Fitting an antibody to the helices of TorS

How do you grip a surface that is both oily and acidic? This site on the sensor protein TorS, from Oceanospirillales, mixes leucine, methionine and aromatic side chains, which favor burial, with carboxylates, which favor water or a polar partner.

The target sequence: MEPVDFSVLDEFKELMGDEGEDEVRDLVALYLEDGPVQLEAMRSSLSSGDVETLKRAAHSFKSSCGNIGAIRLQGTCSELEQKAASGELGADCQTLITQAESSFAEVKAALGSYLAS

The starting antibody Fv: VH: DVQLQESGPSLVKPSQTLSLTCSVTGDDSDDIFWSWIRKFPGNRLEYMGFVVFLGKTHYNPSLKSRISITRDTSKNQYYLDLNSVTTEDTATYYCANGLPPYWGQGTLVTVSA VL: DIVLTQSPATLSVTPGNSVSLSCRASQSISNKLHWYQQKSHESPRLLIKYASELASGIPSRFSGSGSGTDFTLSINSVETEDFGMYFCQQFYTASLTFGGGTKLEIK

In silico complex, binder last:
């Protein structure tokens, strides 16, 4: 299964016409800058028991993943957001954050290949 | 399922800024485009513009000098500001998301002295 | 901008009869056209996407056809709930535009 559904970016590029290549590069750059920030916020907020920060970081990254087409990572963030919203900050949240970190690495590689083609 | 609700003033004086809010509920995770559309008296529709991820915007050229569309993901809201309004800006304003599955309910804004 | 010209401006029909509404684009837009219905005091509702694909929840009496510059919305056996405005909208470029609309009214 591909870590990114590129139909999302392809549709965006087509709509933007002549500017499509540059617009897609900008969108990917914003996503790749945001990902490490959100993942670190998740990790530190789980460690400190900060439910609101964990929920907010998971929600924000879920939205960014949807915008870029990273559906599997989006699902991981959604599950993490739900656990944070219910106050369930146990070992399951640590597992989800680890999965998100791994999935983001795969997404980053796939986006790099997409932009090179 | 996404639900959109416009809010803001129903009456604005000429030369003021029209400011509207779109509140979003439901699953918005796949939505790239956050748009404002207006319907004038006489049933003419005008696409005003949209914002995508973190503030990249595309505006109707006829509105480019007066329009701002922004989004606050923490509040699950996005906004329209239209500067220097005249009576010709009287219209029903809709927020919409996606290409093009969901429209809000619409809010009538009258520009009058 | 891509101009969409809808005709006729007003179409009077007796319930049970069938109608066709025209939308013509000023340049080829492939199949990048949607059809909307708007009844009085309601939001627009998506009917047809990509010129011919019936949107979810829309009755099968609605259909769309065409490609390039000439597009048609057809309604077989018009029902009383179908009266209102119909708009076409192109999404071939980011400068999105609507047609002027066709009012479908009871004869």
């Amino acid at each position: 299964m591909e870590p990114v559904d590129f139909s999302v970016l392809d549709e965006f590029k087509e709509l933007m016409g002549d500017e499509g290549e540059d617009e897609v590069r900008d969108l990917v750059a914003l996503y790749l800058e945001d990902g490490p920030v959100q993942l670190e916020a998740m990790r530190s907020s789980l460690s400190s028991g900060d439910v609101e920060t964990l929920k907010r970081a998971a929600h924000s990254f879920k939205s960014s993943c949807g915008n870029i087409g990273a559906i599997r990572l989006q699902g991981t963030c959604s599950e993490l957001e739900q656990k944070a919203a219910s106050g369930e900050l146990g070992a399951d949240c640590q597992t989800l954050i680890t999965q998100a970190e791994s999935s983001f690495a795969e997404v980053k590689a796939a986006l790099g290949s997409y932009l090179a083609s | 399922d996404v639900q959109l609700q416009e809010s803001g003033p129903s009456l604005v004086k000429p030369s003021q800024t029209l400011s509207l809010t779109c509140s979003v509920t439901g699953d918005d995770s796949d939505d790239i485009f956050w748009s404002w559309i207006r319907k004038f008296p006489g049933n003419r529709l005008e696409y005003m513009g949209f914002v995508v991820f973190l503030g990249k915007t595309h505006y109707n050229p006829s509105l480019k000098s007066r329009i701002s569309i922004t989004r606050d993901t923490s509040k699950n809201q996005y906004y329209l500001d239209l500067n220097s309004v005249t009576t010709e800006d009287t219209a029903t304003y809709y927020c919409a998301n996606g290409l093009p599955p969901y429209w809000g309910q619409g809010t009538l804004v009258t520009v009058s002295a | 901008d891509i101009v969409l010209t809808q005709s006729p401006a007003t179409l009077s029909v007796t319930p049970g009869n069938s109608v066709s509404l025209s939308c013509r684009a000023s340049q080829s837009i492939s199949n990048k056209l949607h059809w909307y219905q708007q009844k009085s005091h309601e939001s627009p509702r998506l009917l047809i996407k990509y010129a011919s694909e019936l949107a979810s929840g829309i009755p099968s009496r609605f259909s769309g056809s065409g490609s390039g510059t000439d597009f048609t919305l057809s309604i077989n056996s018009v029902e009383t709930e179908d009266f209102g405005m119909y708009f076409c909208q192109q999404f071939y470029t980011a400068s999105l535009t609507f047609g002027g609309g066709t009012k479908l009214e009871i004869k």

Every binding verdict here, like every structure, is computed rather than measured. H: and L: mark the antibody's heavy and light chains, each numbered sequentially, and unprefixed residues belong to TorS. Each mutant is built from and compared with the working design, the best so far, and its replacements carry forward only where stated.

H:Asp30, in CDR-H1, hydrogen-bonds to Gln74. Does H:aspartate 30 to histidine improve binding, or is it a liability?

Prediction: Neither; it's about neutral. Histidine finds no steady partner, and H:Phe50 leaves Met16, suggesting that both original contacts are dispensable.

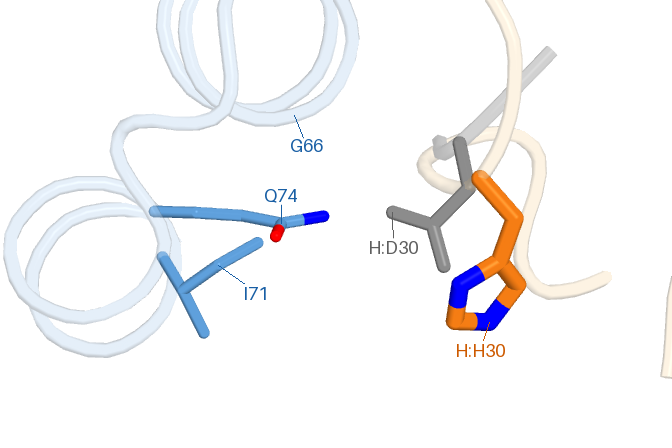
H:aspartate 30 to histidine near Gln74, with the old side chain gray, the new one orange and target residues blue. Here and below, any dashes link polar atoms that lie close in one sampled model; the text counts only contacts that most of the models share.

In CDR-L3, L:Phe91 and L:Leu96 only graze Leu15. Can L:phenylalanine 91 to leucine with L:leucine 96 to methionine be regarded as beneficial?

Prediction: No, the pair is essentially inconsequential. L:Leu91 still grazes Leu15, L:Met96 makes no lasting contact, and H:Phe50 loses Met16. Both replaced positions seem peripheral.

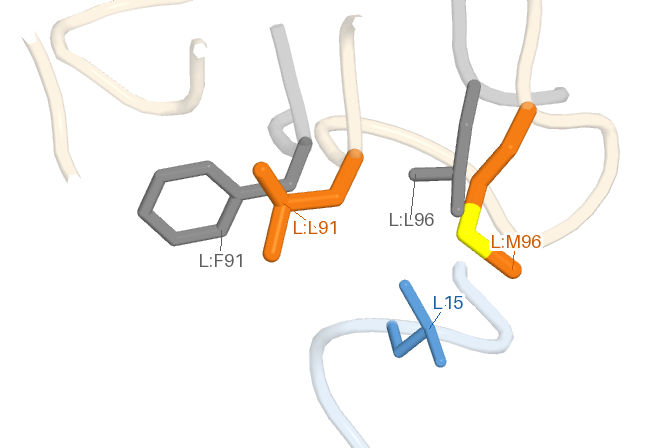
L:phenylalanine 91 to leucine and L:leucine 96 to methionine, with Leu15.

H:Lys56, in CDR-H2, forms salt bridges with Glu23 and Asp26. Briefly: H:lysine 56 to leucine and binding?

Prediction: Improves it greatly, and this becomes the working design. Leucine lies against Asp26, Leu27 and Leu30. Nearby, H:Val52 meets Asn67, and H:Phe53 shifts its packing from Leu27 and Asn67 to Ser60 and Ser63. Covering the target's leucines probably repays more than salt bridges that compete with water.

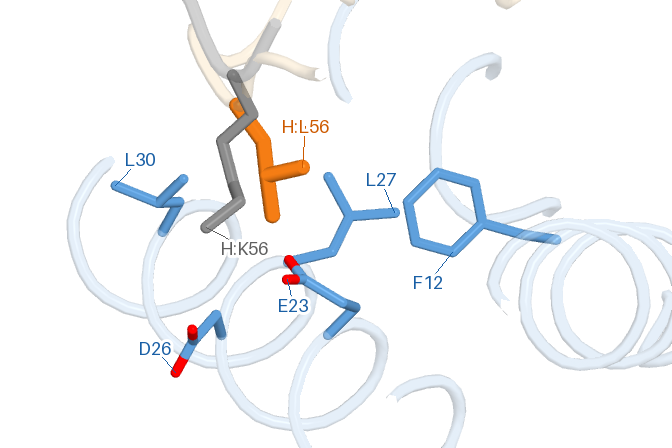
H:lysine 56 to leucine, with Glu23, Asp26, Leu27 and Leu30.

H:Phe50 rests against Met16. Does H:phenylalanine 50 to tyrosine improve binding, or is it a liability?

Prediction: It's a major liability. Tyrosine keeps the Met16 contact, but H:His58 loses its own. The added hydroxyl may disturb the fit around the methionine.

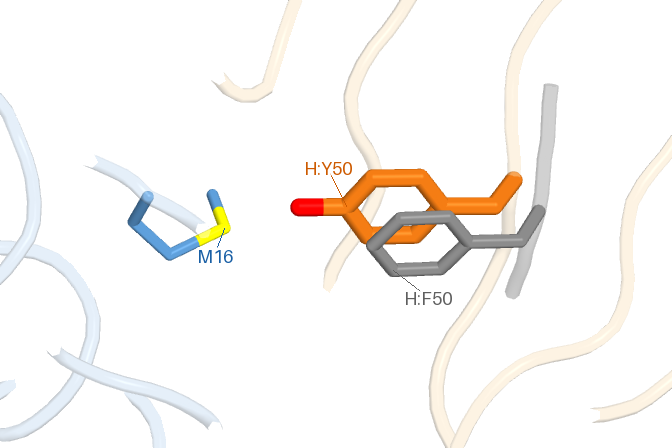
H:phenylalanine 50 to tyrosine, beside Met16.

H:Asp30 now only brushes Gln74. Can H:aspartate 30 to asparagine be considered beneficial for engaging TorS?

Prediction: No, it makes little difference. Asparagine hydrogen-bonds to Gln74, but neither gaining this bond nor losing it with histidine seems to matter, perhaps because water serves equally well.

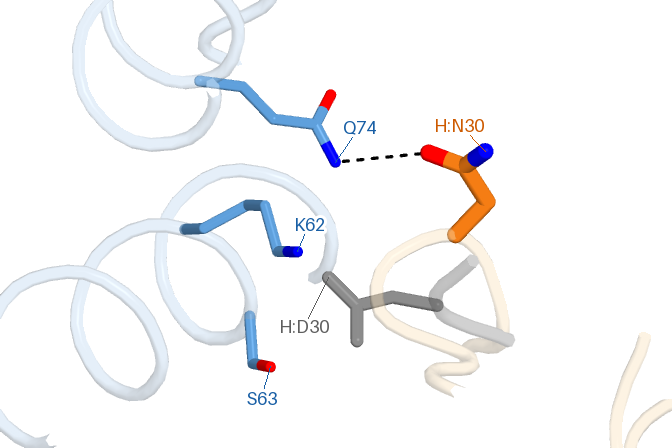
H:aspartate 30 to asparagine, with Lys62, Ser63 and Gln74.

H:Leu54 nestles among Leu27, Leu30, Tyr31, Asp34, Ser64 and Asn67, its backbone hydrogen-bonded to Asn67, while L:Phe91 skims Leu15. Briefly: what do H:leucine 54 to phenylalanine and L:phenylalanine 91 to valine do to binding?

Prediction: They impair it severely. H:Phe54 loses Leu27 and Asn67, backbone bond included, and its loop neighbors rearrange. L:Val91 still skims Leu15. An ill-fitting ring is the likelier cause, though the replacements are not separated.

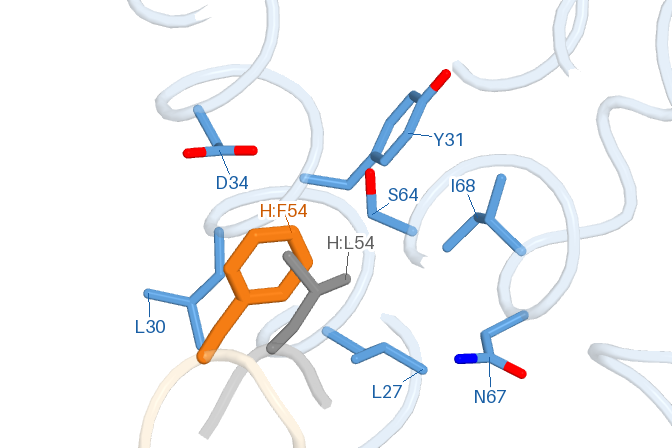
H:leucine 54 to phenylalanine, with Leu27, Leu30, Tyr31 and Asn67.

H:Ile32 lightly touches Val8 and Asn67, and H:Leu54 occupies its pocket between Leu27 and Asn67. Does H:isoleucine 32 to tyrosine with H:leucine 54 to phenylalanine help binding, or is it a liability?

Prediction: It's a serious liability. H:Tyr32 leans on Asn67 and L:Tyr50 gains a hydrogen bond to Glu11, but H:Phe54 again loses Leu27 and Asn67, and H:Phe33 leaves Phe12. The recurring phenylalanine is suspect, although the tyrosine may contribute.

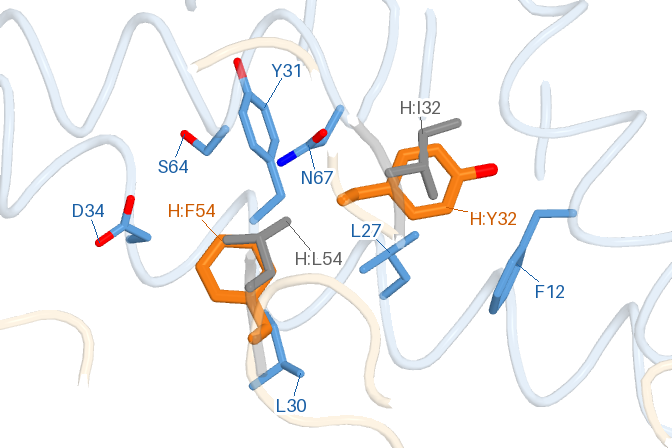
H:isoleucine 32 to tyrosine and H:leucine 54 to phenylalanine, with Phe12, Leu27 and Asn67.

L:Ala94 touches Met16 and shares a backbone-to-backbone hydrogen bond with Leu15. Can L:alanine 94 to leucine be regarded as beneficial?

Prediction: No, it is highly detrimental. Leucine still reaches Met16, but the backbone bond disappears, H:His58 loses Met16 and H:Val52 loses Asn67. Extra bulk probably holds the backbones apart.

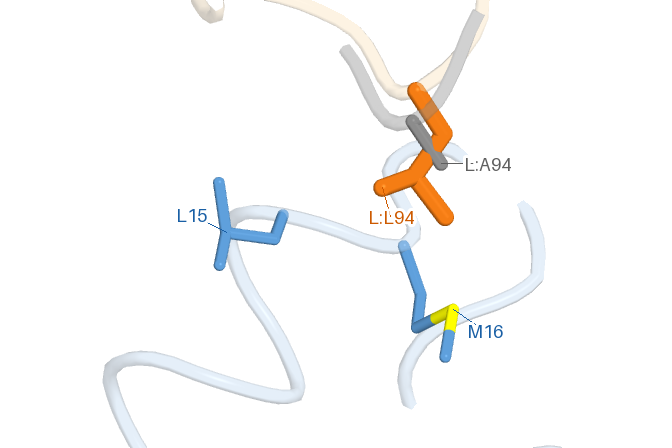
L:alanine 94 to leucine, with Leu15 and Met16.

H:Ile32 has only glancing contact with Val8 and Asn67. Briefly: H:isoleucine 32 to methionine and binding?

Prediction: Improves it, so methionine joins the working design. It settles against Asn67 as H:Val52 withdraws, H:Leu56 gains Glu23, and L:Lys32 loses its salt bridge to Glu14. A flexible, unbranched side chain may follow this surface more closely.

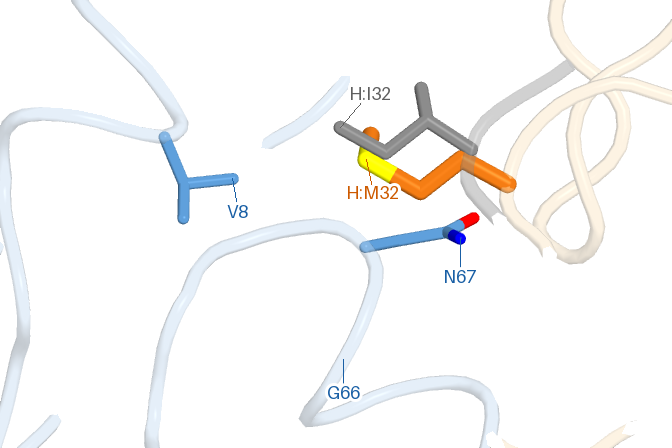
H:isoleucine 32 to methionine, with Val8, Gly66 and Asn67.

H:His58 lies against Met16. Does H:histidine 58 to arginine improve binding, or is it a liability?

Prediction: It's a liability. Arginine trades Met16 for a salt bridge with Glu19, and H:Leu56 loses Glu23. The charge pair apparently cannot make up for the packing.

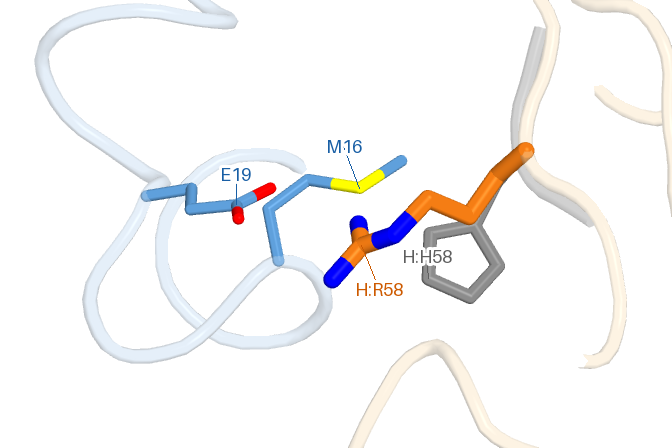
H:histidine 58 to arginine, with Met16 and Glu19.

H:Phe33, in CDR-H1, covers Phe12 and Leu15. Can H:phenylalanine 33 to threonine be counted as beneficial?

Prediction: No, it is strongly detrimental. Threonine holds no steady contact, and L:Ala94 loses its packing against Leu15, although L:Lys32 regains Glu14. This hydrophobic patch seems to need a large nonpolar partner.

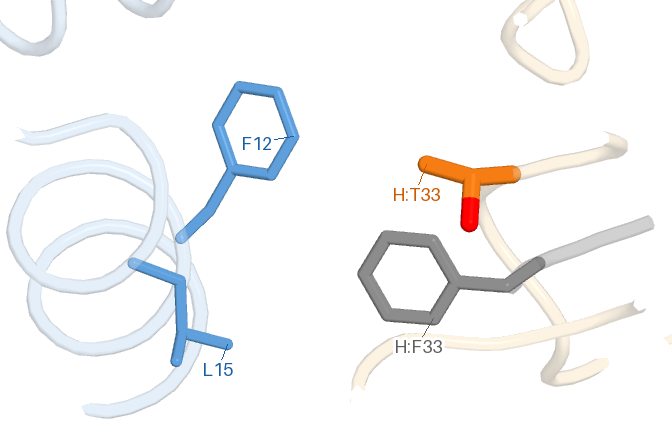
H:phenylalanine 33 to threonine, with Phe12 and Leu15.

H:Val52 sits just within reach of Phe12, Leu27 and Asn67. Briefly: H:valine 52 to tyrosine and binding?

Prediction: Impairs it badly. Tyrosine presses against Phe12 and Leu27 and hydrogen-bonds to Glu23. Its neighbor H:Phe53 gains other packing but loses Ser60, Ser63 and its backbone bond to Asn67. The new contacts probably come at the price of displacing the loop.

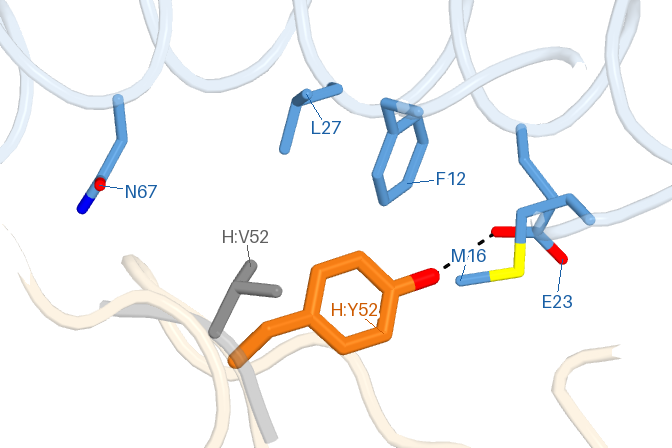
H:valine 52 to tyrosine, with Phe12, Glu23, Leu27 and Asn67.

H:Phe53 spans Ser60 and Ser63, with its backbone bonded to Asn67. Does H:phenylalanine 53 to threonine improve binding, or is it a liability?

Prediction: It's a large liability. Threonine retains only Ser63, and H:Leu54 also loses its packing and backbone bond with Asn67. The ring may brace this whole stretch of CDR-H2.

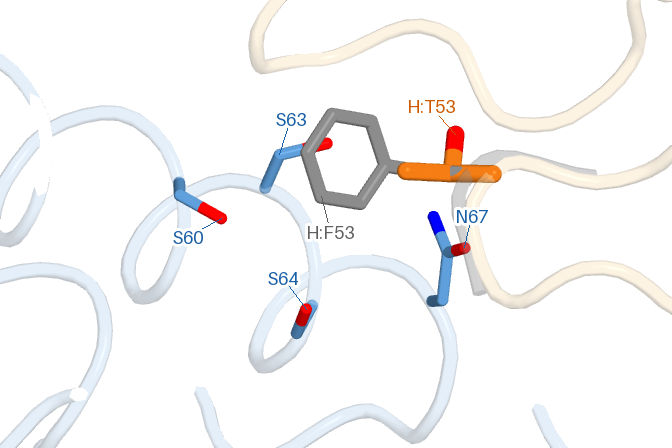
H:phenylalanine 53 to threonine, with Ser60, Ser63 and Asn67.

L:Ala94 now rests against both Leu15 and Met16, keeping its backbone bond. With H:Met32 in place, can L:alanine 94 to leucine be regarded as beneficial?

Prediction: No, it is again highly detrimental. Leucine touches both residues, but the bond to Leu15 breaks and H:His58 loses Met16 once more, reinforcing the idea that space is tight.

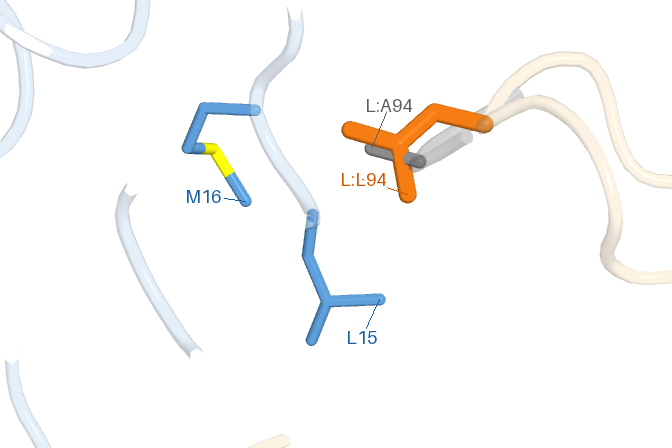
L:alanine 94 to leucine, beside Leu15 and Met16.

H:Ser29 touches Lys62, while L:Tyr92 hardly reaches Glu14 and Leu15. Briefly: what do H:serine 29 to aspartate and L:tyrosine 92 to lysine do to binding?

Prediction: They improve it, and both enter the working design. L:Lys92 forms a salt bridge with Glu14, while H:Asp29 has no steady partner. The bridge, which sacrifices little packing, is the plausible reason, but neither replacement is tested alone.

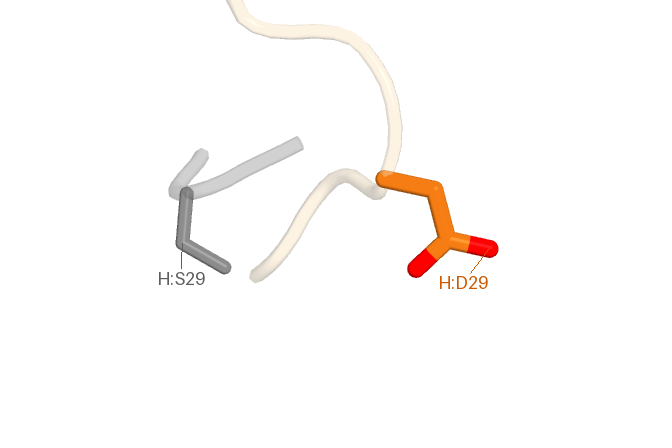
H:serine 29 to aspartate, with the old binder laid onto the new pose and no target residue close enough to draw.

H:Leu54 still fills the pocket lined by Leu27, Leu30, Tyr31, Asp34, Ser64 and Asn67. Does H:leucine 54 to alanine improve binding, or is it a liability?

Prediction: It's a severe liability. Alanine reaches only Leu30, and both it and H:Phe53 lose their backbone bonds to Asn67. A methyl group seems too small to seat the loop.

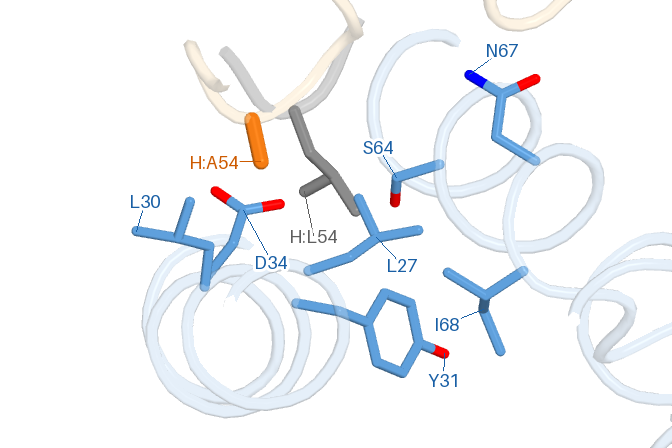
H:leucine 54 to alanine, with Leu27, Leu30, Tyr31 and Asn67.

H:Leu54 holds those same contacts, and L:Thr93 brushes Leu15. Can H:leucine 54 to tryptophan with L:threonine 93 to isoleucine be considered beneficial?

Prediction: No, the pair is very detrimental. Tryptophan keeps Leu27, Leu30 and Tyr31 but loses Asp34, Ser64 and Asn67, and H:Phe53 loses its serine contacts and backbone bond. L:Ile93 only grazes Glu14 and Leu15, while H:Met32 and H:Phe50 gain packing. The isoleucine may share responsibility, but smaller and larger replacements alike suggest a pocket suited to leucine's shape.

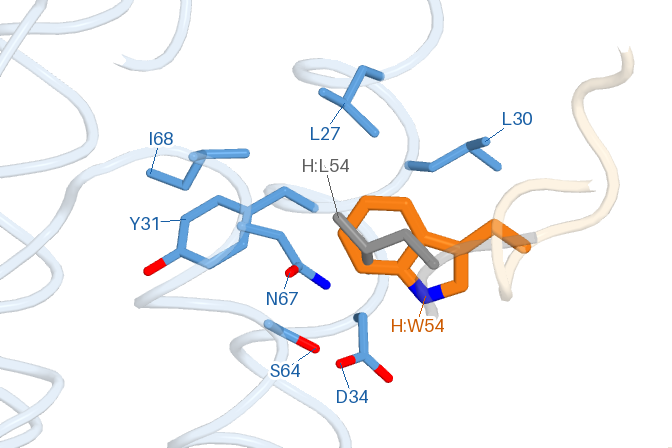
H:leucine 54 to tryptophan, with Leu27, Tyr31, Ser64 and Asn67.

H:Leu99, in CDR-H3, leans on Leu15. Briefly: H:leucine 99 to serine and binding?

Prediction: Impairs it. Serine makes no lasting contact, probably being too short and polar to help bury Leu15.

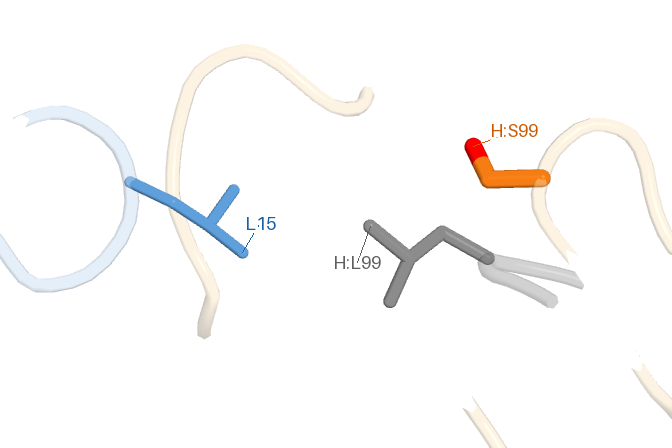
H:leucine 99 to serine, beside Leu15.

The best design overall combines H:lysine 56 to leucine, H:isoleucine 32 to methionine, H:serine 29 to aspartate and L:tyrosine 92 to lysine. It is predicted to bind far better than the start, with a confidently modelled interface.

Its sequence: VH: DVQLQESGPSLVKPSQTLSLTCSVTGDDDDDMFWSWIRKFPGNRLEYMGFVVFLGLTHYNPSLKSRISITRDTSKNQYYLDLNSVTTEDTATYYCANGLPPYWGQGTLVTVSA VL: DIVLTQSPATLSVTPGNSVSLSCRASQSISNKLHWYQQKSHESPRLLIKYASELASGIPSRFSGSGSGTDFTLSINSVETEDFGMYFCQQFKTASLTFGGGTKLEIK

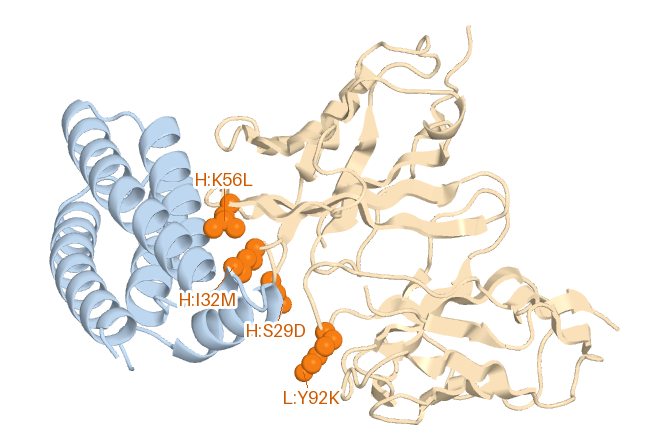
The final complex, with TorS pale blue, the antibody pale orange and the replaced side chains as orange spheres.

What does TorS want from a binder? The predictions favor a closely fitted CDR-H2: H:Leu54 in the pocket beside Tyr31, an aromatic H:Phe53 across Ser60, Ser63 and Ser64, and both backbones bonded to Asn67. Around them, they favor a compact H:Val52, a flexible H:Met32 and a nonpolar H:Leu56, despite the nearby acids.

At Phe12, Leu15 and Met16, they favor hydrophobic cover from H:Phe33 and H:Leu99, with H:His58 against the methionine and a small L:Ala94 letting the backbones meet. Lysine opposite Glu14 looks useful, at least alongside H:Asp29, while H:Asp30 tolerates both replacements tried.

The predictions argue against shrinking the hydrophobic anchors, adding bulk at H:Val52, H:Leu54 or L:Ala94, putting a hydroxyl on H:Phe50, or giving up close packing for a salt bridge.